Designing an antibody Fv against a bacterial CBS domain-containing protein

The starting design was an antibody Fv, a pair of heavy and light variable domains, seated against helices and loops of a bacterial CBS domain-containing protein. All structures and outcomes described here were computed, and none was measured in a laboratory.

Target sequence: MPIGEICNREVVVADTSLSVTEAAGLMRTHHVGDLVIVEDRGGRRHPVGILTDRDIAVEVVAAGVNPEALTAGDIMAAELATLGESEGLYEALRYMRDKGVRRMPVVDGDGALVGILTLDDLLTLFAEELTNVAKLLSRERQHETDVRR

Starting design: VH: EVQLQESGPSLVKPSQTLSLTCSVTGDSISSDSWSWIRKFPGNKLEYMGYISYKGRTRYHPSLKSRISITRDTSKNQHYLQLSSVTTEDTATYYCANLGYDYWGEGTLVTVSA VL: DIVLTQSPATLSVTPGDSVSLSCRASQSVSNYLHWYQQKSHESPRLLIKYASTLQSGIPSRFSGSGSGTDFTLSINSVETEDFGMYFCQQGDTLDITFGGGTKLEIK

Backbone model:
């Protein structure tokens, strides 16, 4: 199952020039703990980093540094792990486990942002599949009951 | 209580690499960011750089070609390496967390032939 | 880099005198200016954060004022334990810098 078909395509993004204060505002407004930082290349958005609320808390607020004078690019992690949209689900899960992350950007063959794969979305998907199996078993029991009349 | 302690050689020859260790007790280094600061003869302080709770580093631009800050979270230690030292690198070196005002005792390193 | 210029370089006073130490920034640092004290053979100690916020355990004779580019650390009635070096430090950027220091010494 290609992860590009199951990833969440509604990703909260920001560019590297967004101030840390504005980044915190986006996190609050969209109820997220991180932003995918992107650069525009040919009208497409390419992920270049991730900024988290803990980055802000630890590296800016706790450090006594002015969040209005800093940008997402100043404090984001420089190396970004990503998943290709054509990768299989189990390969993606192993890669995320090996990197120790609960979420990872999904990119196309050119490196442009397609979506984000999160552990929470995967758990929801697995719960839906288990529900479908249960419905199949219920339908089978109903069919047996109808025939036995 | 959080405590920081610098350790390493007190004398380094010119052109060698200065290597110092900061041992942290009372908290995990993976929960915060940690800095190196040095004080020159004449009482001038220079912020050298830091290593973040995720292991990301940022260095003073004048040192960027010579400095490396690393860590070993299993030993709860972070490290300073400064290559190609000269007598101008003679200073007292501190590891610190400026946000909580945690400082080591400092260690004097003299660069001399 | 943001340059912090402290004046005077040395201040000689008698215990009981009131003094003011100046820190001037080369560009606005808003209120992201902090003051440290360093006595002989000790590590620096934070006195004032955010220009005017006195830190826990610091005597009330210390106070800070200013914003933007001009900042002052004031000591009302200097005590013998106050002699030593005083540094300002800006946190307006991640490229943290310290002032050159003011030495407070006994006259």
């Amino acid at each position: 199952m290609p992860i590009g078909e199951i990833c969440n395509r509604e990703v909260v993004v920001a560019d590297t020039s967004l101030s840390v204060t504005e980044a915190a505002g986006l996190m609050r407004t969209h109820h997220v703990g991180d932003l995918v930082i992107v650069e525009d290349r040919g009208g497409r958005r390419h992920p270049v980093g991730i900024l988290t609320d803990r980055d802000i808390a630890v590296e800016v607020v706790a450090a006594g540094v002015n969040p209005e004078a800093l940008t997402a690019g100043d404090i984001m992690a420089a190396e970004l792990a990503t998943l290709g949209e054509s990768e299989g689900l189990y390969e993606a899960l192993r890669y995320m486990r090996d990197k120790g992350v609960r979420r990872m950007p999904v990119v196309d063959g050119d490196g442009a942002l397609v979506g984000i794969l999160t552990l929470d979305d995967l758990l929801t998907l697995f719960a839906e599949e288990l529900t479908n199996v249960a419905k199949l078993l219920s339908r089978e029991r109903q069919h047996e009951t109808d025939v036995r009349r | 209580e959080v405590q920081l302690q610098e350790s390493g050689p007190s004398l380094v020859k010119p052109s060698q690499t200065l290597s110092l260790t900061c041992s942290v007790t009372g908290d995990s280094i993976s929960s915060d960011s940690w800095s190196w600061i040095r004080k020159f003869p004449g009482n001038k302080l220079e912020y050298m750089g830091y290593i973040s709770y995720k292991g990301r580093t940022r260095y003073h631009p004048s040192l960027k070609s010579r400095i490396s800050i690393t860590r070993d979270t299993s030993k709860n230690q972070h490290y300073l390496q400064l290559s190609s030292v000269t007598t101008e690198d003679t200073a007292t070196y501190y590891c610190a967390n400026l946000g909580y005002d945690y400082w080591g005792e400092g260690t004097l390193v003299t660069v001399s032939a | 880099d943001i340059v912090l210029t402290q004046s005077p370089a040395t201040l000689s006073v008698t215990p009981g005198d009131s003094v003011s130490l100046s820190c001037r920034a080369s560009q606005s640092v808003s209120n992201y200016l902090h003051w440290y004290q360093q006595k002989s053979h000790e590590s620096p100690r934070l006195l004032i954060k955010y220009a005017s916020t006195l830190q826990s355990g610091i005597p009330s004779r210390f106070s800070g004022s200013g914003s933007g580019t001009d900042f002052t650390l004031s000591i009302n009635s200097v005590e013998t334990e106050d002699f030593g070096m005083y540094f300002c430090q800006q946190g307006d950027t991640l490229d943290i810098t310290f002032g050159g220091g003011t030495k407070l010494e006994i006259k």

Residues are numbered sequentially along each chain, without an antibody numbering scheme. The heavy chain covered a charged helix: heavy Y53 lay across target R54, D55, V58 and E59, while heavy K54 and R56 formed salt bridges with target D55 and E59, respectively. The light chain held the neighboring uncharged stretch, with light Y32 against target G64 through P67 and light L94 against target V65, L70 and D74.

Trial 1 made heavy S33→N / light D92→W. The serine grazed target V58 and E59, and the aspartate hydrogen-bonded to target N66. The calculation disfavored the pair. It gave no reliable placement on the target, so contacts could not explain the loss.

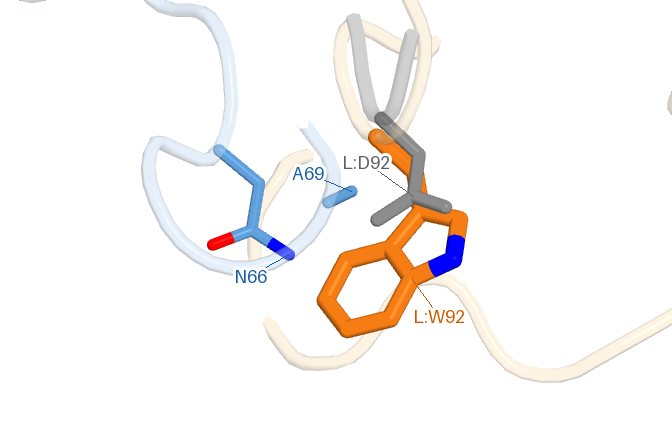
Light D92→W is shown near target N66 and A69, with the old side chain gray, the new one orange and target residues blue. Dashes in these pictures mark polar contacts in a single prediction; the discussion ignores those that don't recur across predictions.

Trial 2 tested heavy S31→E / light V29→I. The backbone of heavy S31 hydrogen-bonded to target R54, while light V29 had no lasting target contact. The change was predicted to be about neutral, and the starting design remained the running best. The glutamate kept the backbone bond and added a salt bridge to target R54, and the isoleucine stayed out of the interface. A salt bridge can gain little when its charges must give up favorable contact with water, which may have applied here.

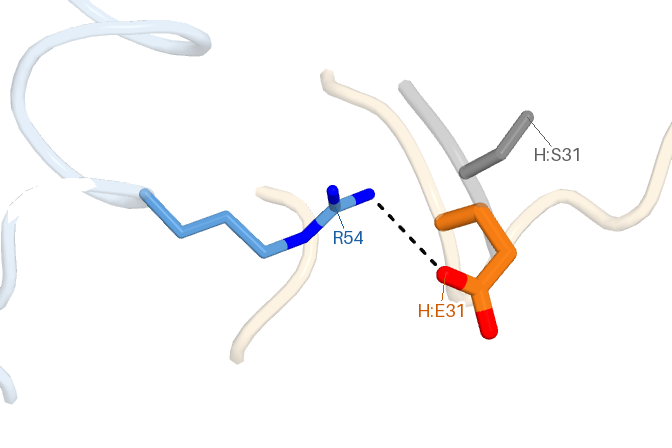
Heavy S31→E is shown beside target R54.

Trial 3 introduced heavy R56→Y / light K49→I. The arginine paired with target E59, rested on target I75 and hydrogen-bonded to that residue's backbone. The framework lysine only brushed target A62 and G64. This variant was a poorer predicted binder, with no dependable pose. Losing the positive charge beside target E59 was a plausible cause, though the two mutations were not separated.

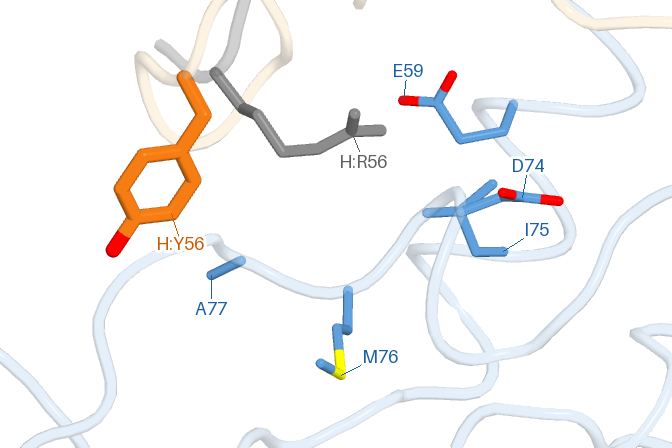
Heavy R56→Y is shown with target E59 and D74 through A77.

In trial 4, heavy S52→H / light Y50→E replaced a serine lying against target E59 and a tyrosine lying against target G64. By the model, the result was less likely to bind. Its placement was uncertain, but histidine may have crowded the helix, or glutamate may have been a poor substitute for a ring covering the loop.

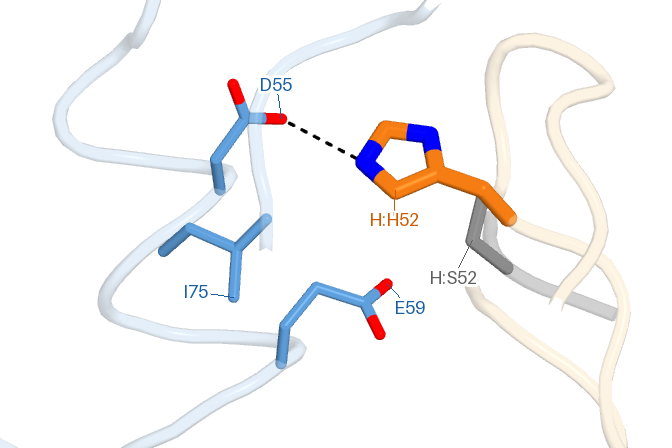
Heavy S52→H is shown among target D55, E59 and I75.

Trial 5 made heavy Y53→D / heavy R56→N. Besides covering the helix, the tyrosine hydrogen-bonded to both the side chain and backbone of target D55, while the arginine engaged target E59 and I75. The mutations were predicted to be deleterious, and no convincing complex emerged. Removing a ring and a positive charge while adding a negative one probably suited this acidic surface badly.

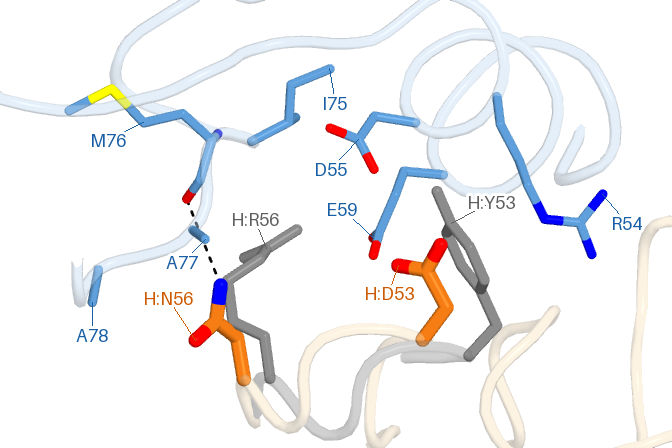
Heavy Y53→D / heavy R56→N is shown with target residues including R54, D55, E59 and I75.

Trial 6, still on the starting design, combined heavy Y100→L / light D92→W. The tyrosine had no persistent target contact, and the aspartate hydrogen-bonded to target N66. The calculation favored this pair, which became the running best. Light W92 lay against target N66 and A69 and made a backbone-to-backbone hydrogen bond with N66. Elsewhere, heavy L98 settled onto target E59 and A63 and light K49 bonded to the backbone of target A62, while heavy S52 eased off target E59 and light L94 off target D74. The broad tryptophan ring may have helped by covering more surface. Yet it had also appeared in the disfavored trial 1, so the accompanying mutation evidently mattered, with heavy L100 perhaps repositioning its own loop.

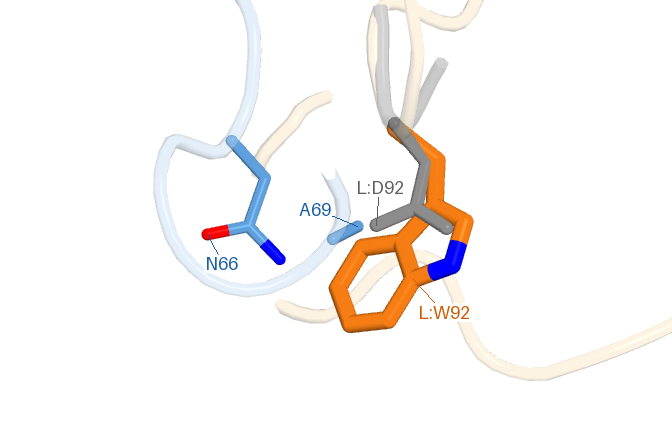
Light D92→W is shown with target N66 and A69.

Trial 7 applied heavy Y53→V / heavy L98→N, changing the ring that covered the helix and bonded to target D55, and the leucine on target E59 and A63. The variant was a poorer predicted binder than the running best. Valine offered only a hydrogen bond from its backbone to target E59, and asparagine scarcely reached the leucine's former partners. Target E59 gained a bond to heavy S33 but lost its links to heavy Y50 and R56. Reduced packing and a rearranged polar network probably outweighed the new bonds.

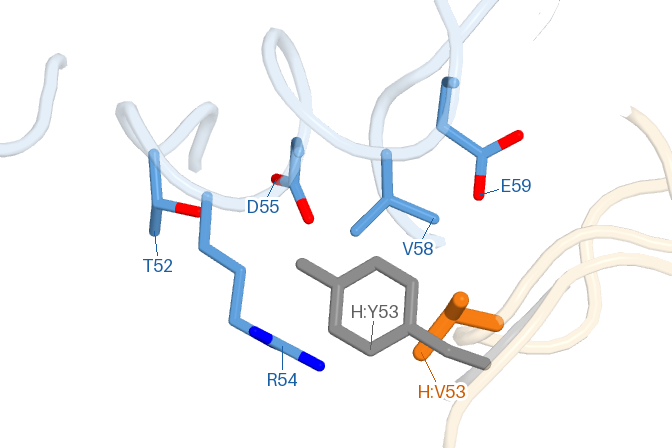
Heavy Y53→V is shown with target T52, R54, D55, V58 and E59.

Trial 8 made heavy S31→E / light T93→N. In the running best, the serine only skimmed target R54, as the threonine did target V65, A69 and L70. The pair was predicted to be beneficial and was carried forward. Heavy E31 formed a salt bridge and a backbone hydrogen bond to target R54. Light N93 remained marginal, but light Y32 gained a hydrogen bond to target N66. The same salt bridge had brought no clear gain in trial 2, so the benefit may have depended on the changed background or on an indirect effect of light N93.

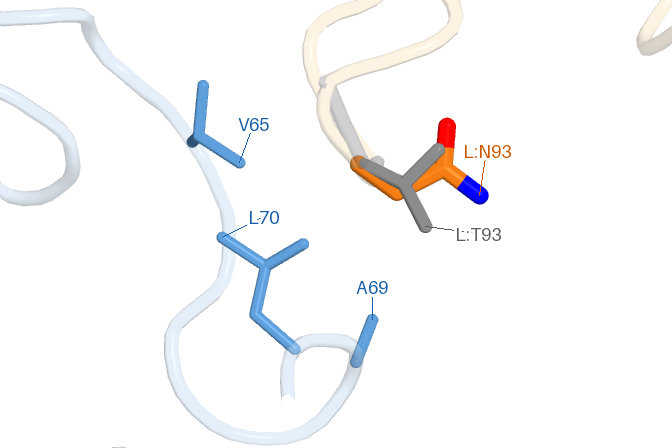
Light T93→N is shown near target V65, A69 and L70.

Trial 9 tested heavy S33→N / light G91→M. The serine lightly touched target V58 and E59, and the glycine shared a backbone-to-backbone hydrogen bond with target N66. This design was more likely to bind, by the model, and became the running best. Heavy N33 bonded to the backbone of target V58 and pressed against E59, while light M91 met target V65. Heavy Y50 also gained packing on target E59, although some contacts, including the new light Y32 bond, were lost. The larger side chains plausibly filled spare room, with methionine suiting the nonpolar valine. Neither could be credited alone, and heavy N33 had been part of a disfavored pair in trial 1.

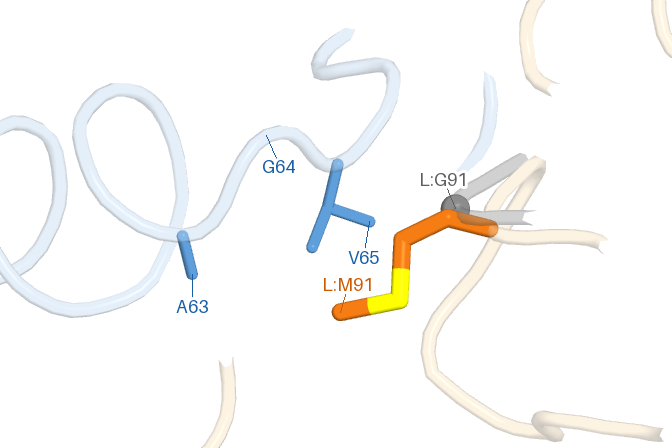
Light G91→M is shown beside target A63, G64 and V65.

Trial 10 introduced heavy Y50→K / light W92→N. The tyrosine leaned on and hydrogen-bonded to target E59, and the tryptophan covered target N66 and A69. The calculation strongly disfavored the change. Lysine made a salt bridge to target E59, and asparagine kept the backbone bond to target N66 and added another hydrogen bond. These polar contacts apparently could not replace the packing of the aromatic side chains.

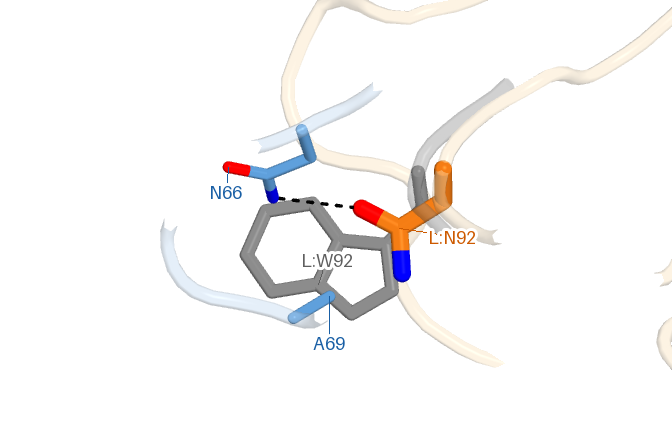
Light W92→N is shown with target N66 and A69.

In trial 11, heavy S52→K / heavy L98→G altered a serine now at the fringe of target E59 and a leucine resting on target A63. The result was a far poorer predicted binder that could not be placed with confidence. Lysine, like histidine earlier, may have been too large for heavy position 52, while glycine removed a nonpolar side chain and may have loosened its loop.

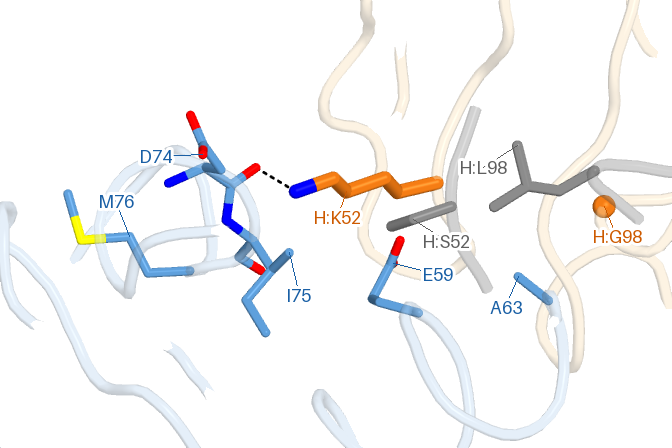
Heavy S52→K / heavy L98→G is shown with target E59, A63 and D74 through M76.

Trial 12 made heavy N33→V / light Y32→R. The asparagine bonded to the backbone of target V58 and touched E59, and the tyrosine spanned target G64, V65 and N66. The pair was predicted to be strongly deleterious. Valine still touched target E59, but its side chain could not hydrogen-bond. Arginine contacted target G64 and N66 and bonded to the G64 backbone, but no longer covered V65. Either loss could have outweighed the contacts gained elsewhere.

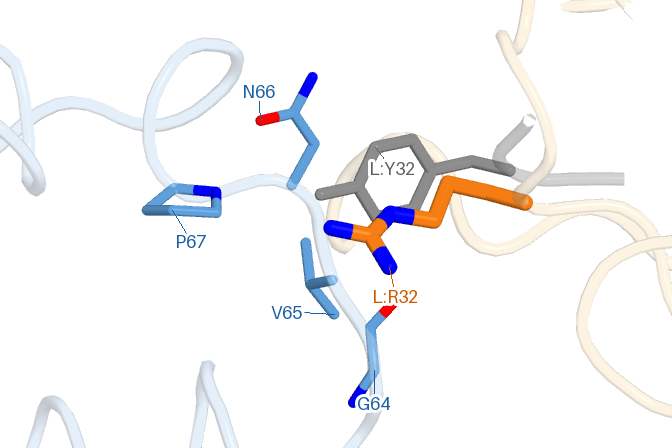
Light Y32→R is shown with target G64 through P67.

Trial 13 tested heavy Y53→S / light N93→W. The tyrosine lay over target R54, D55 and V58 and bonded to D55, while the asparagine grazed target V65, A69 and L70. By the model, binding became much less likely, and no trustworthy pose was found. Loss of the tyrosine was a likely contributor, in line with trials 5 and 7, though the added tryptophan might also have crowded the interface.

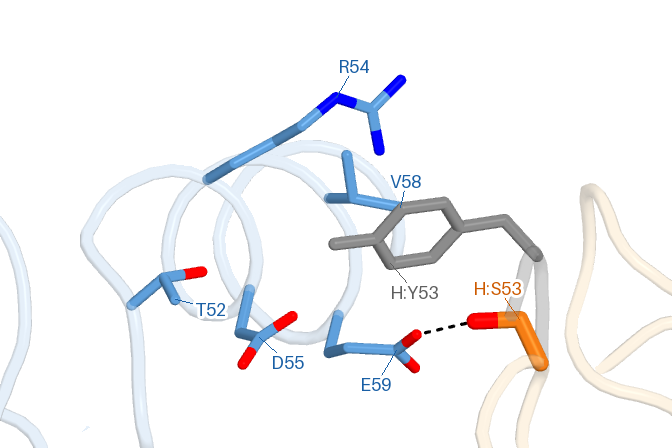
Heavy Y53→S is shown with target T52, R54, D55, V58 and E59.

Trial 14 combined light Y32→E / light L94→I. The tyrosine covered target G64 through N66, and the leucine sat against target V65 and L70. This pair was strongly disfavored by the calculation. Isoleucine preserved the leucine's contacts, but glutamate reached only target N66. Light W92 lost its backbone bond to that residue, though heavy R58 gained a bond to the backbone of target D74. The missing ring was the likelier cause, as trial 12 also suggested.

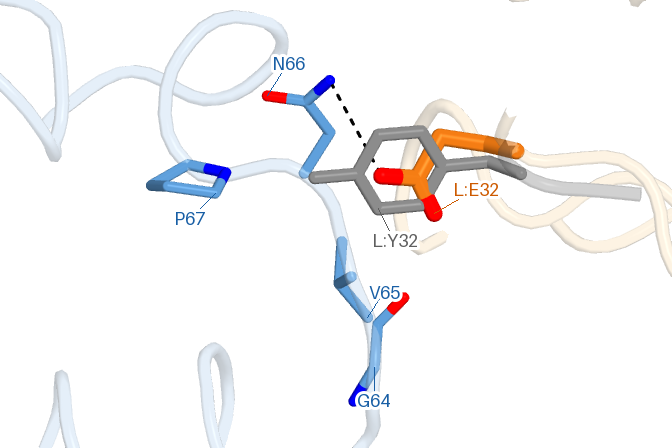
Light Y32→E is shown beside target G64 through P67.

The overall best was the design from trial 9, carrying heavy S31→E / heavy S33→N / heavy Y100→L / light G91→M / light D92→W / light T93→N. It was a far better predicted binder than the start, with a confidently modelled interface.

Final design: VH: EVQLQESGPSLVKPSQTLSLTCSVTGDSISEDNWSWIRKFPGNKLEYMGYISYKGRTRYHPSLKSRISITRDTSKNQHYLQLSSVTTEDTATYYCANLGLDYWGEGTLVTVSA VL: DIVLTQSPATLSVTPGDSVSLSCRASQSVSNYLHWYQQKSHESPRLLIKYASTLQSGIPSRFSGSGSGTDFTLSINSVETEDFGMYFCQQMWNLDITFGGGTKLEIK

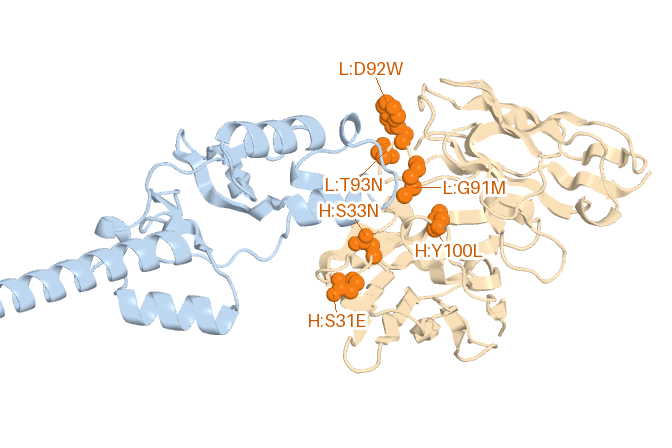
The final complex is shown with the target pale blue, the binder pale orange and the side chains that differ from the start as orange spheres.

On the target's charged face, the predictions favored complementary charges: heavy E31 opposite target R54, heavy K54 opposite target D55, heavy R56 opposite target E59 and heavy R58 opposite target D74. Among these they favored side chains that both packed and hydrogen-bonded, namely heavy N33, Y50 and Y53. Over target A63 through L70, they favored aromatic or nonpolar cover from heavy L98 and light Y32, M91, W92 and L94.

The predictions argued against trading the interface aromatics for small, polar or charged residues, enlarging heavy S52, or giving up heavy R56 or L98. Because mutations always came in pairs, these preferences remained inferences, with the most consistent support for keeping the tyrosines at heavy 53 and light 32.